Refining a minibinder against a Knr4/Smi1-like protein

The target is a Knr4/Smi1-like domain-containing protein from Adhaeribacter.

Target sequence: MVCLLLEMNKIIDEIIALQKQYPQLIKTFPLVNSRMVKFVEEFLSIKLDEQLLEIYNYSNGLSFLQYALVGINNKQMGSLLDLNQAVPDEMYTHDGNRYLTFMSDGGGYYSYLDNPQEINHPVYIYNDESFKHKLIAPSIKEFFEYFLKRIPYVLENHLKNGEYLSIDDEEIIPSDL

Starting minibinder: MIEKMLESIIKQADWLAELTPKGFKLMDELGLTKEEVEFFIEVIIRRAKKLEKNVEKYFKSKQ

In silico complex, binder last:
């Protein structure tokens, strides 16, 4: 049993458990065929992160209340083609490697730095007003571990109060420094 | 800020003009279905609407 595959299986199991607990707030979508994945990779001139692909093997996009993992070609959640330039944009690169955006919450964007020499791609949060990327996790796996740990608080608050809290609000994200 | 807005508009227009035909040619080469092609058309439409919105924002900022 490969350690990496086991750890992504745990993330998928947690998503399944959360969907059973919050069925009206978490949406999954039918899978796409490999031709669409190949199309998106070739059109954007990228190789998708392998940990992210494991999530797409479970669902073609995911919704956690306001948080949207866009799909490969999902009509409801949008797609990687909606969030990313087909040609590298100097504003959205670091040392010649592009940021590939995969998730949004309406005000913030979550991207990874697509360095083909690395197995693990760091994840950044990005605000389109400041044009700054802030490192938040060393990999897709660790980003989802962080996200899934905090999202139940957001979902429960919404059910009780009708609010749309952010996972990066001070109440959700520790302000240790 | 205004310089970045104009640069963004130009790049979005370039995307629509240059990459859309390449996308359709790639779709044909890969044998995508009608529904999959319609998805790409929907992306084009959403990108065009974003371009329109950014052009409006740009001219408002110039007054």
């Amino acid at each position: 049993m490969v350690c990496l595959l086991l750890e992504m299986n745990k993330i998928i199991d947690e998503i399944i458990a959360l969907q059973k607990q919050y069925p009206q707030l978490i949406k999954t979508f039918p899978l796409v065929n490999s031709r669409m994945v190949k199309f998106v990779e070739e059109f954007l001139s990228i190789k998708l992160d392998e940990q992210l692909l494991e999530i797409y093997n479970y669902s073609n996009g995911l919704s956690f209340l306001q948080y949207a993992l866009v799909g490969i070609n999902n009509k409801q959640m949008g797609s990687l083609l909606d969030l990313n330039q087909a040609v590298p944009d100097e504003m959205y690169t670091h040392d010649g490697n592009r940021y590939l955006t995969f998730m949004s919450d309406g005000g913030g964007y979550y991207s990874y730095l697509d360095n083909p020499q690395e197995i693990n791609h760091p994840v950044y949060i990005y605000n389109d007003e400041s044009f700054k990327h802030k490192l938040i996790a060393p990999s897709i796996k660790e980003f989802f571990e962080y996200f899934l740990k905090r999202i139940p608080y957001v979902l429960e608050n919404h059910l009780k109060n009708g609010e749309y809290l952010s996972i990066d609000d001070e109440e959700i994200i520790p302000s240790d420094l | 800020m205004i310089e970045k807005m104009l640069e963004s508009i130009i790049k979005q227009a370039d995307w629509l003009a240059e990459l859309t035909p390449k996308g359709f040619k790639l779709m044909d080469e890969l044998g995508l279905t009608k529904e999959e092609v319609e998805f790409f058309i929907e992306v084009i439409i959403r990108r065009a609407k974003k371009l329109e919105k950014n052009v409006e924002k740009y001219f408002k900022s110039k007054q």

Every structure and every effect on binding described here comes from computation, not from experiment.

The first candidate, Met27Ala in the binder's first helix, is computed to be strongly favorable. Methionine rests against target Phe39, whereas alanine only grazes it. Nearby, binder Glu36 gives up a hydrogen bond to target Asn33 and settles against target Arg35. A smaller side chain may let its neighbors seat better. This design becomes the reference, against which new candidates are built and compared.

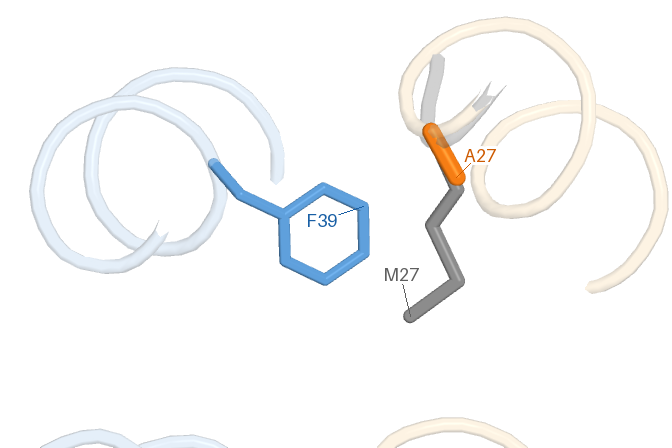
Met27Ala beside target Phe39, with the old side chain in gray, the new one in orange and target residues in blue. Each close-up shows one of several predicted models, with close polar atoms joined by dashes; some don't hold up in repeat predictions, and the text doesn't count them.

With Glu36Asp in the second helix, predicted binding is reduced. Glutamate lies against target Arg35 and Met36 and forms a salt bridge with the arginine. Aspartate keeps the Met36 contact and hydrogen-bonds to target Asn33, but loses the bridge. It has the same charge, so the likely problem is its shorter reach.

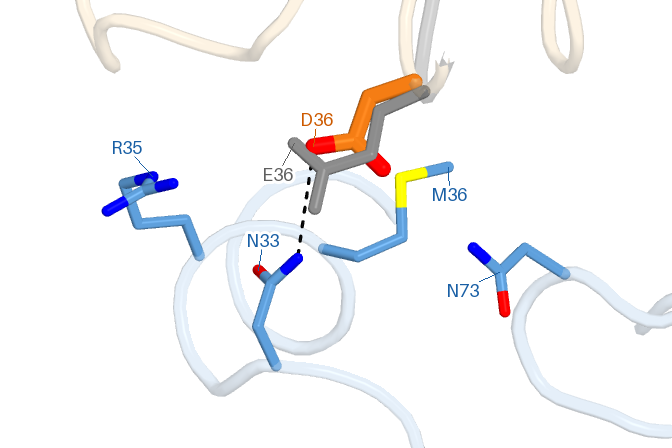
Glu36Asp with target Asn33, Arg35, Met36 and Asn73.

Glu36Tyr together with Val43Asn is far inferior by the score. The pair removes the acid that meets target Arg35 and puts a polar amide where valine touches target Leu81. The binder can no longer be placed reliably, and either substitution could be responsible.

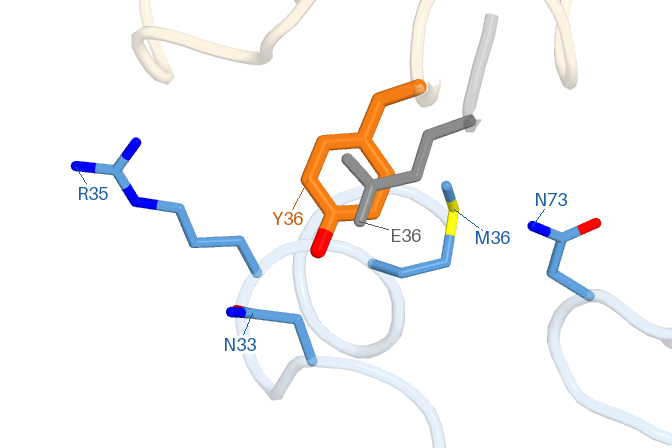
Glu36Tyr with target Asn33, Arg35, Met36 and Asn73.

Phe39Gln, in the binder's second helix, is predicted to be deleterious. Both side chains touch target Asn73, though binder Glu36 now fits less closely against target Arg35. The broad ring may cover this surface better than a flexible amide does.

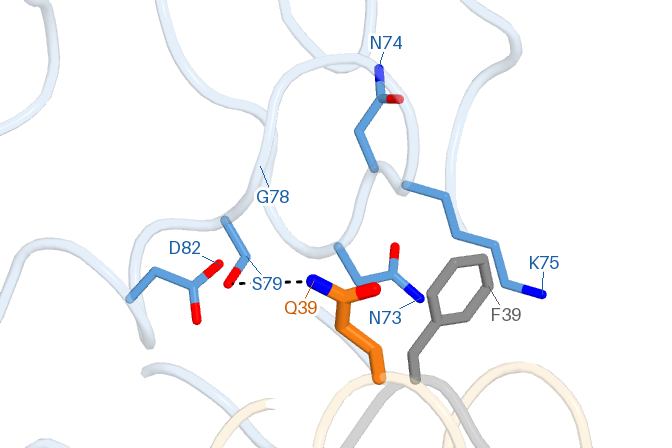
Phe39Gln among target residues including Asn73, Lys75, Ser79 and Asp82.

Lys22Ile, in the first helix, leaves predicted binding essentially unchanged. The lysine only brushes target Glu42, Phe43 and Ser45, and isoleucine makes no lasting contact, so there seems to be little to lose in this reference. Lysine stays.

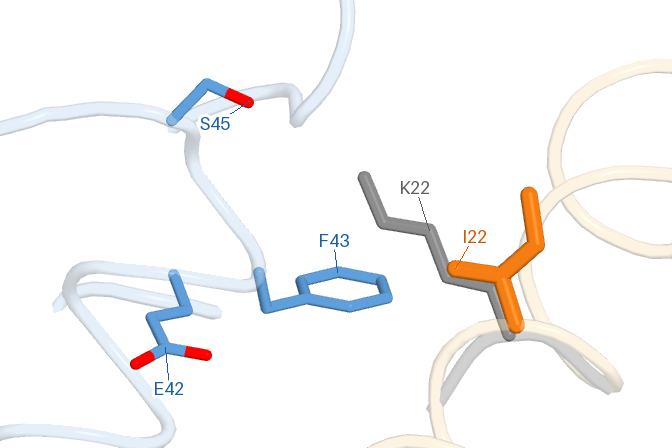
Lys22Ile near target Glu42, Phe43 and Ser45.

Glu36Ala is computed to be highly unfavorable. Alanine still touches target Met36, but has neither the length nor the charge to engage target Arg35. As with aspartate, binder Leu32 picks up contact with that arginine, which apparently cannot replace the salt bridge.

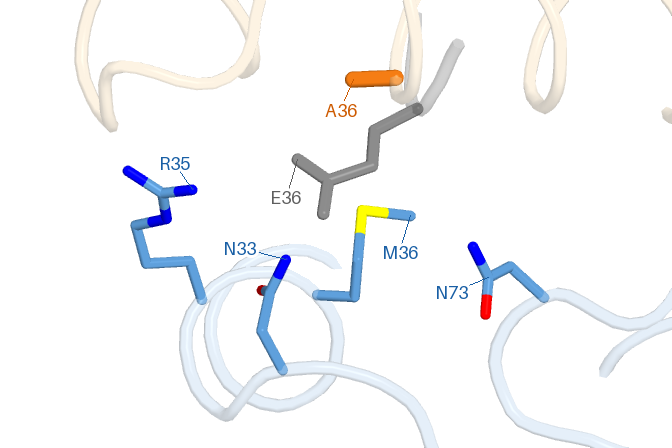
Glu36Ala with target Asn33, Arg35, Met36 and Asn73.

Predicted binding is sharply reduced by Leu26Trp. This first-helix leucine nestles against target Phe39, Phe43 and Glu42, a good setting for a compact hydrophobic group. With tryptophan, no dependable binding arrangement emerges, perhaps because the large indole does not fit.

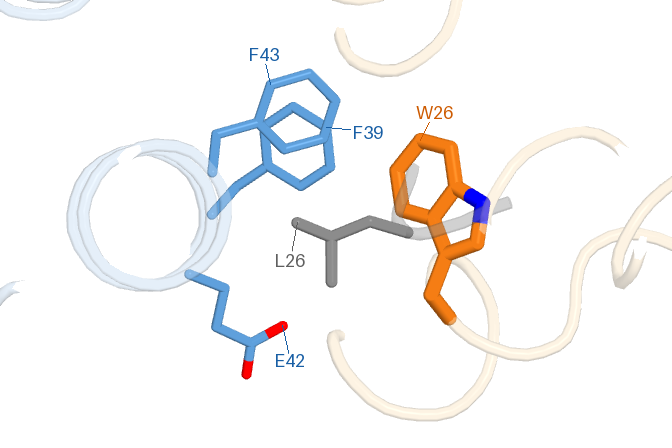
Leu26Trp beside target Phe39, Glu42 and Phe43.

The combination of Leu26Tyr and Glu42Gly is much inferior by the score. Tyrosine touches the same target residues as leucine, while glycine removes the salt bridge from binder Glu42 to target Lys75 and may loosen the second helix. The cost could come from a poorly fitting ring, from the glycine, or from both.

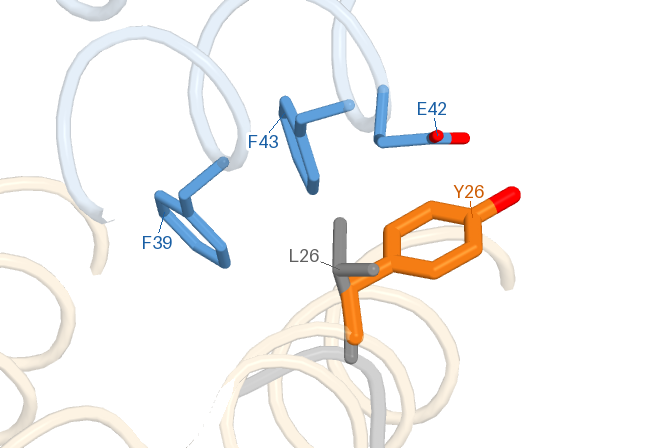
Leu26Tyr beside target Phe39, Glu42 and Phe43.

Leu19His is predicted to be neutral. Histidine lies against target Phe43 and Ala86 just as leucine does, suggesting that this first-helix site tolerates some polarity. The reference keeps leucine.

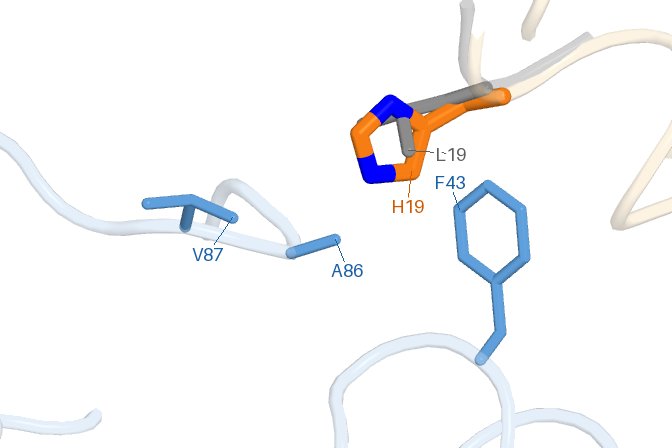
Leu19His near target Phe43, Ala86 and Val87.

With Arg47Met, predicted binding is improved. The second-helix arginine hydrogen-bonds to the backbone of target Leu81 and Asn84, while methionine instead lies against target Gln85. Those hydrogen bonds may not repay the cost of drawing a charged group out of water, a cost methionine avoids. Met47 joins Ala27 in the reference.

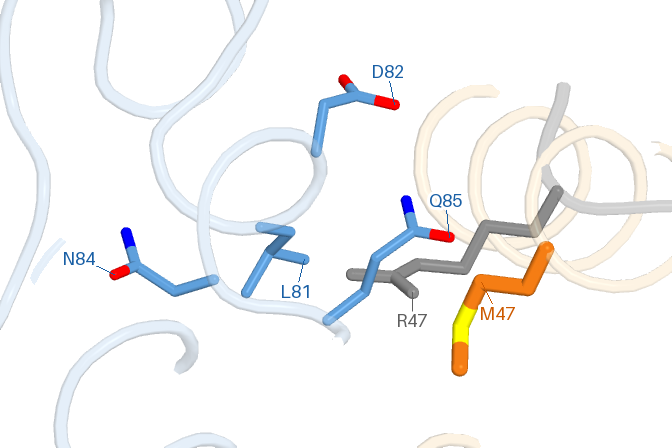
Arg47Met with target Leu81, Asp82, Asn84 and Gln85.

Phe40Tyr, also in the second helix, is computed to be unfavorable. Either ring contacts target Phe39 and Phe43, so the contacts alone do not explain the loss. The added hydroxyl may be poorly accommodated in such nonpolar surroundings.

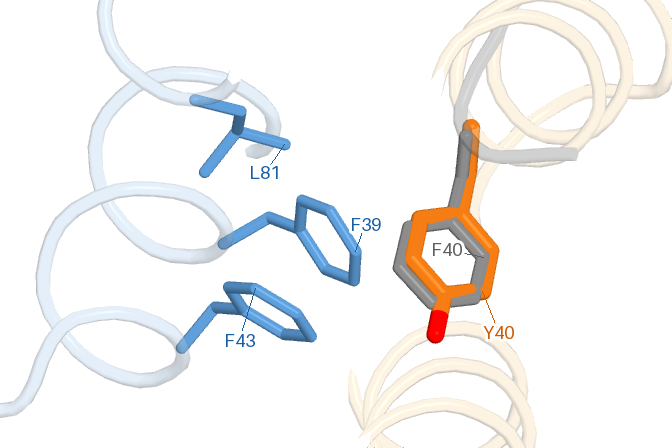
Phe40Tyr beside target Phe39, Phe43 and Leu81.

Glu36Asp, now made on the Met47 reference, is predicted to be strongly deleterious. Aspartate hydrogen-bonds to target Asn33 and Asn73 and still touches target Met36, but again fails to pair with target Arg35. Binder Lys11 also loses its salt bridge to target Asp89. The new hydrogen bonds seem a poor exchange for what glutamate offers.

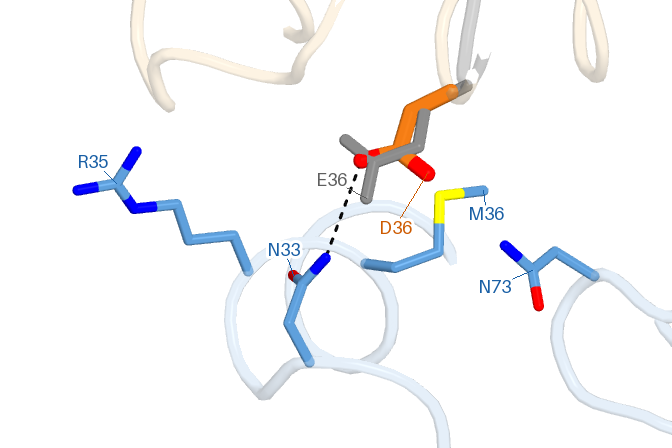
Glu36Asp with target Asn33, Arg35, Met36 and Asn73.

Leu19Met is about equal to the reference by the score and is not adopted. Methionine preserves the contact with target Phe43, supporting the idea of a permissive site. The bridge from binder Lys11 to target Asp89 disappears here too, at no evident cost.

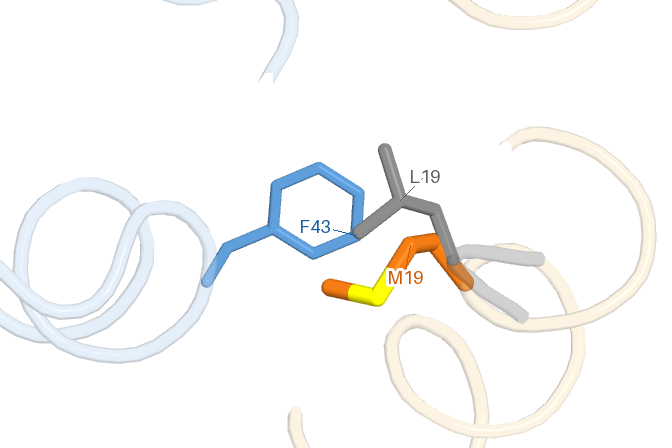
Leu19Met beside target Phe43.

For Lys22Tyr, predicted binding is greatly reduced. In this reference the lysine rests against target Phe43 and hydrogen-bonds to its backbone and to target Ser45. Tyrosine holds none of these contacts, and binder Met47 loses touch with target Gln85. Since isoleucine was tolerated earlier, either the lysine matters more in this reference or the bulky ring disturbs how the binder sits.

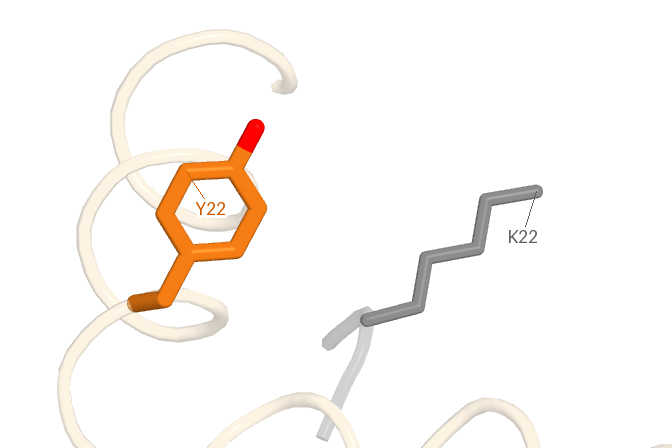
Lys22Tyr, with the old binder laid onto the new pose and no target residue close enough to be drawn.

Leu26Pro is computed to be very unfavorable. It removes the leucine that fits against target Phe39, Glu42 and Phe43, and the position of the binder becomes uncertain. Proline lacks a backbone NH and tends to disrupt helices, so the fold may suffer along with the contact.

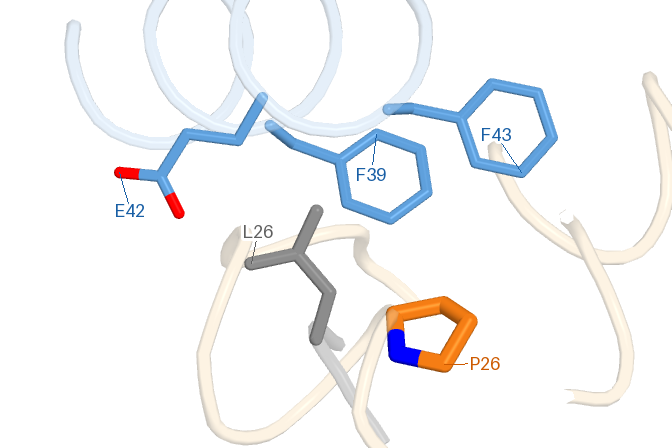
Leu26Pro, laid onto the earlier design's pose, with target Phe39, Glu42 and Phe43.

Ile2Leu paired with Lys57Ala is predicted to be beneficial. Neither position, in the first and second helix respectively, keeps contact with the target before or after. Elsewhere, binder Lys22 gains a hydrogen bond to the backbone of target Glu42, and binder Lys11 loses its bridge to target Asp89. Leucine and alanine both suit helices, so the benefit may be indirect, and it cannot be assigned to either alone. Both enter the reference.

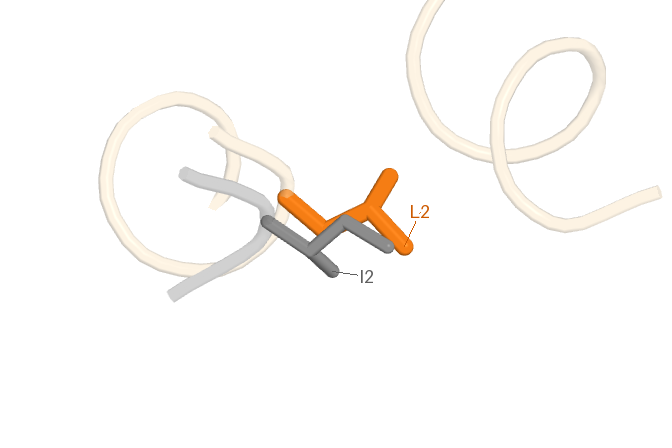
Ile2Leu, with no target residue close enough to be drawn.

Gly31Leu with Thr33Ala, in the loop between the helices, is markedly inferior by the score. Old and new residues alike only skim target Arg35. Binder Glu36 loosens against that arginine and gains a hydrogen bond to target Asn33, while binder Leu32 gains contact with the arginine and binder Trp15 with target Ala86. Glycine permits tight turns and threonine can cap a helix, so a change in loop shape is plausible, though the two effects cannot be separated.

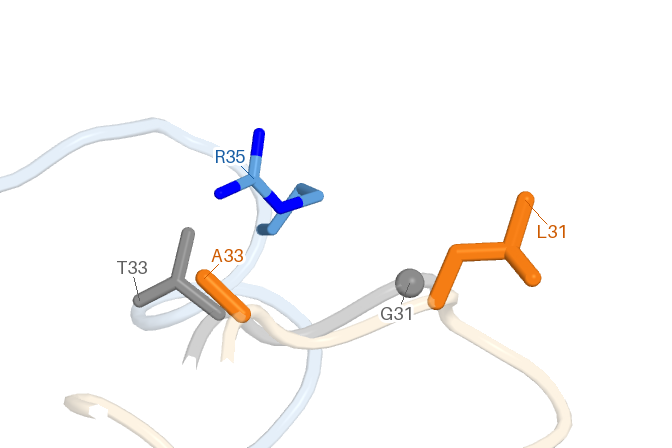
Gly31Leu and Thr33Ala near target Arg35.

The best design overall carries Ile2Leu, Met27Ala, Arg47Met and Lys57Ala. It is far superior to the start by the score, and its interface is modelled with confidence.

Final minibinder: MLEKMLESIIKQADWLAELTPKGFKLADELGLTKEEVEFFIEVIIRMAKKLEKNVEAYFKSKQ

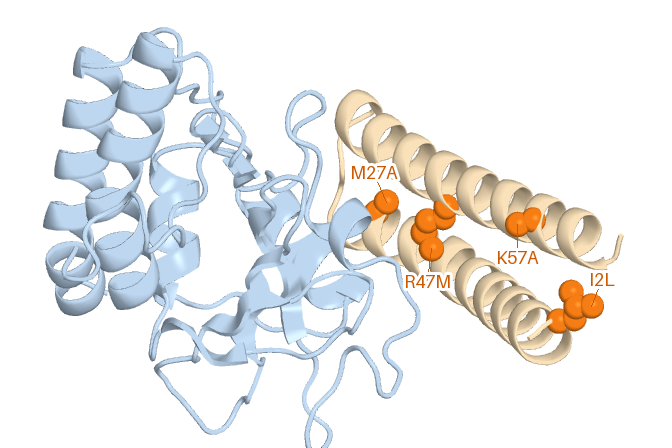
The final complex, with the target in pale blue, the binder in pale orange and side chains that differ from the start as orange spheres.

For this target, the predictions favor well-fitted hydrophobic side chains over its Phe39 and Phe43: on the binder, leucine at 26 and phenylalanine at 40, with a small alanine at 27. They also favor phenylalanine at binder position 39, which in the final model meets target Met36, Asn73, Ser79 and Leu81, and methionine over arginine at 47, beside target Gln85. Binder position 19 accepts leucine, histidine or methionine. Binder Trp15, Leu30, Leu32 and Val43 add further packing, though none is tested alone.

Among polar contacts, the clearest predicted preference is a glutamate at binder position 36, long enough to pair with target Arg35. Binder Lys22 is worth keeping for its hydrogen bonds around target Phe43. Salt bridges from binder Glu42 to target Lys75 and from binder Arg46 to target Asp82 complete the modelled interface, with their individual value unknown.

The predictions argue against shortening binder Glu36, putting tryptophan or proline at 26, tyrosine at 22 or 40, or glutamine at 39, and against replacing the loop's Gly31 and Thr33 together with leucine and alanine.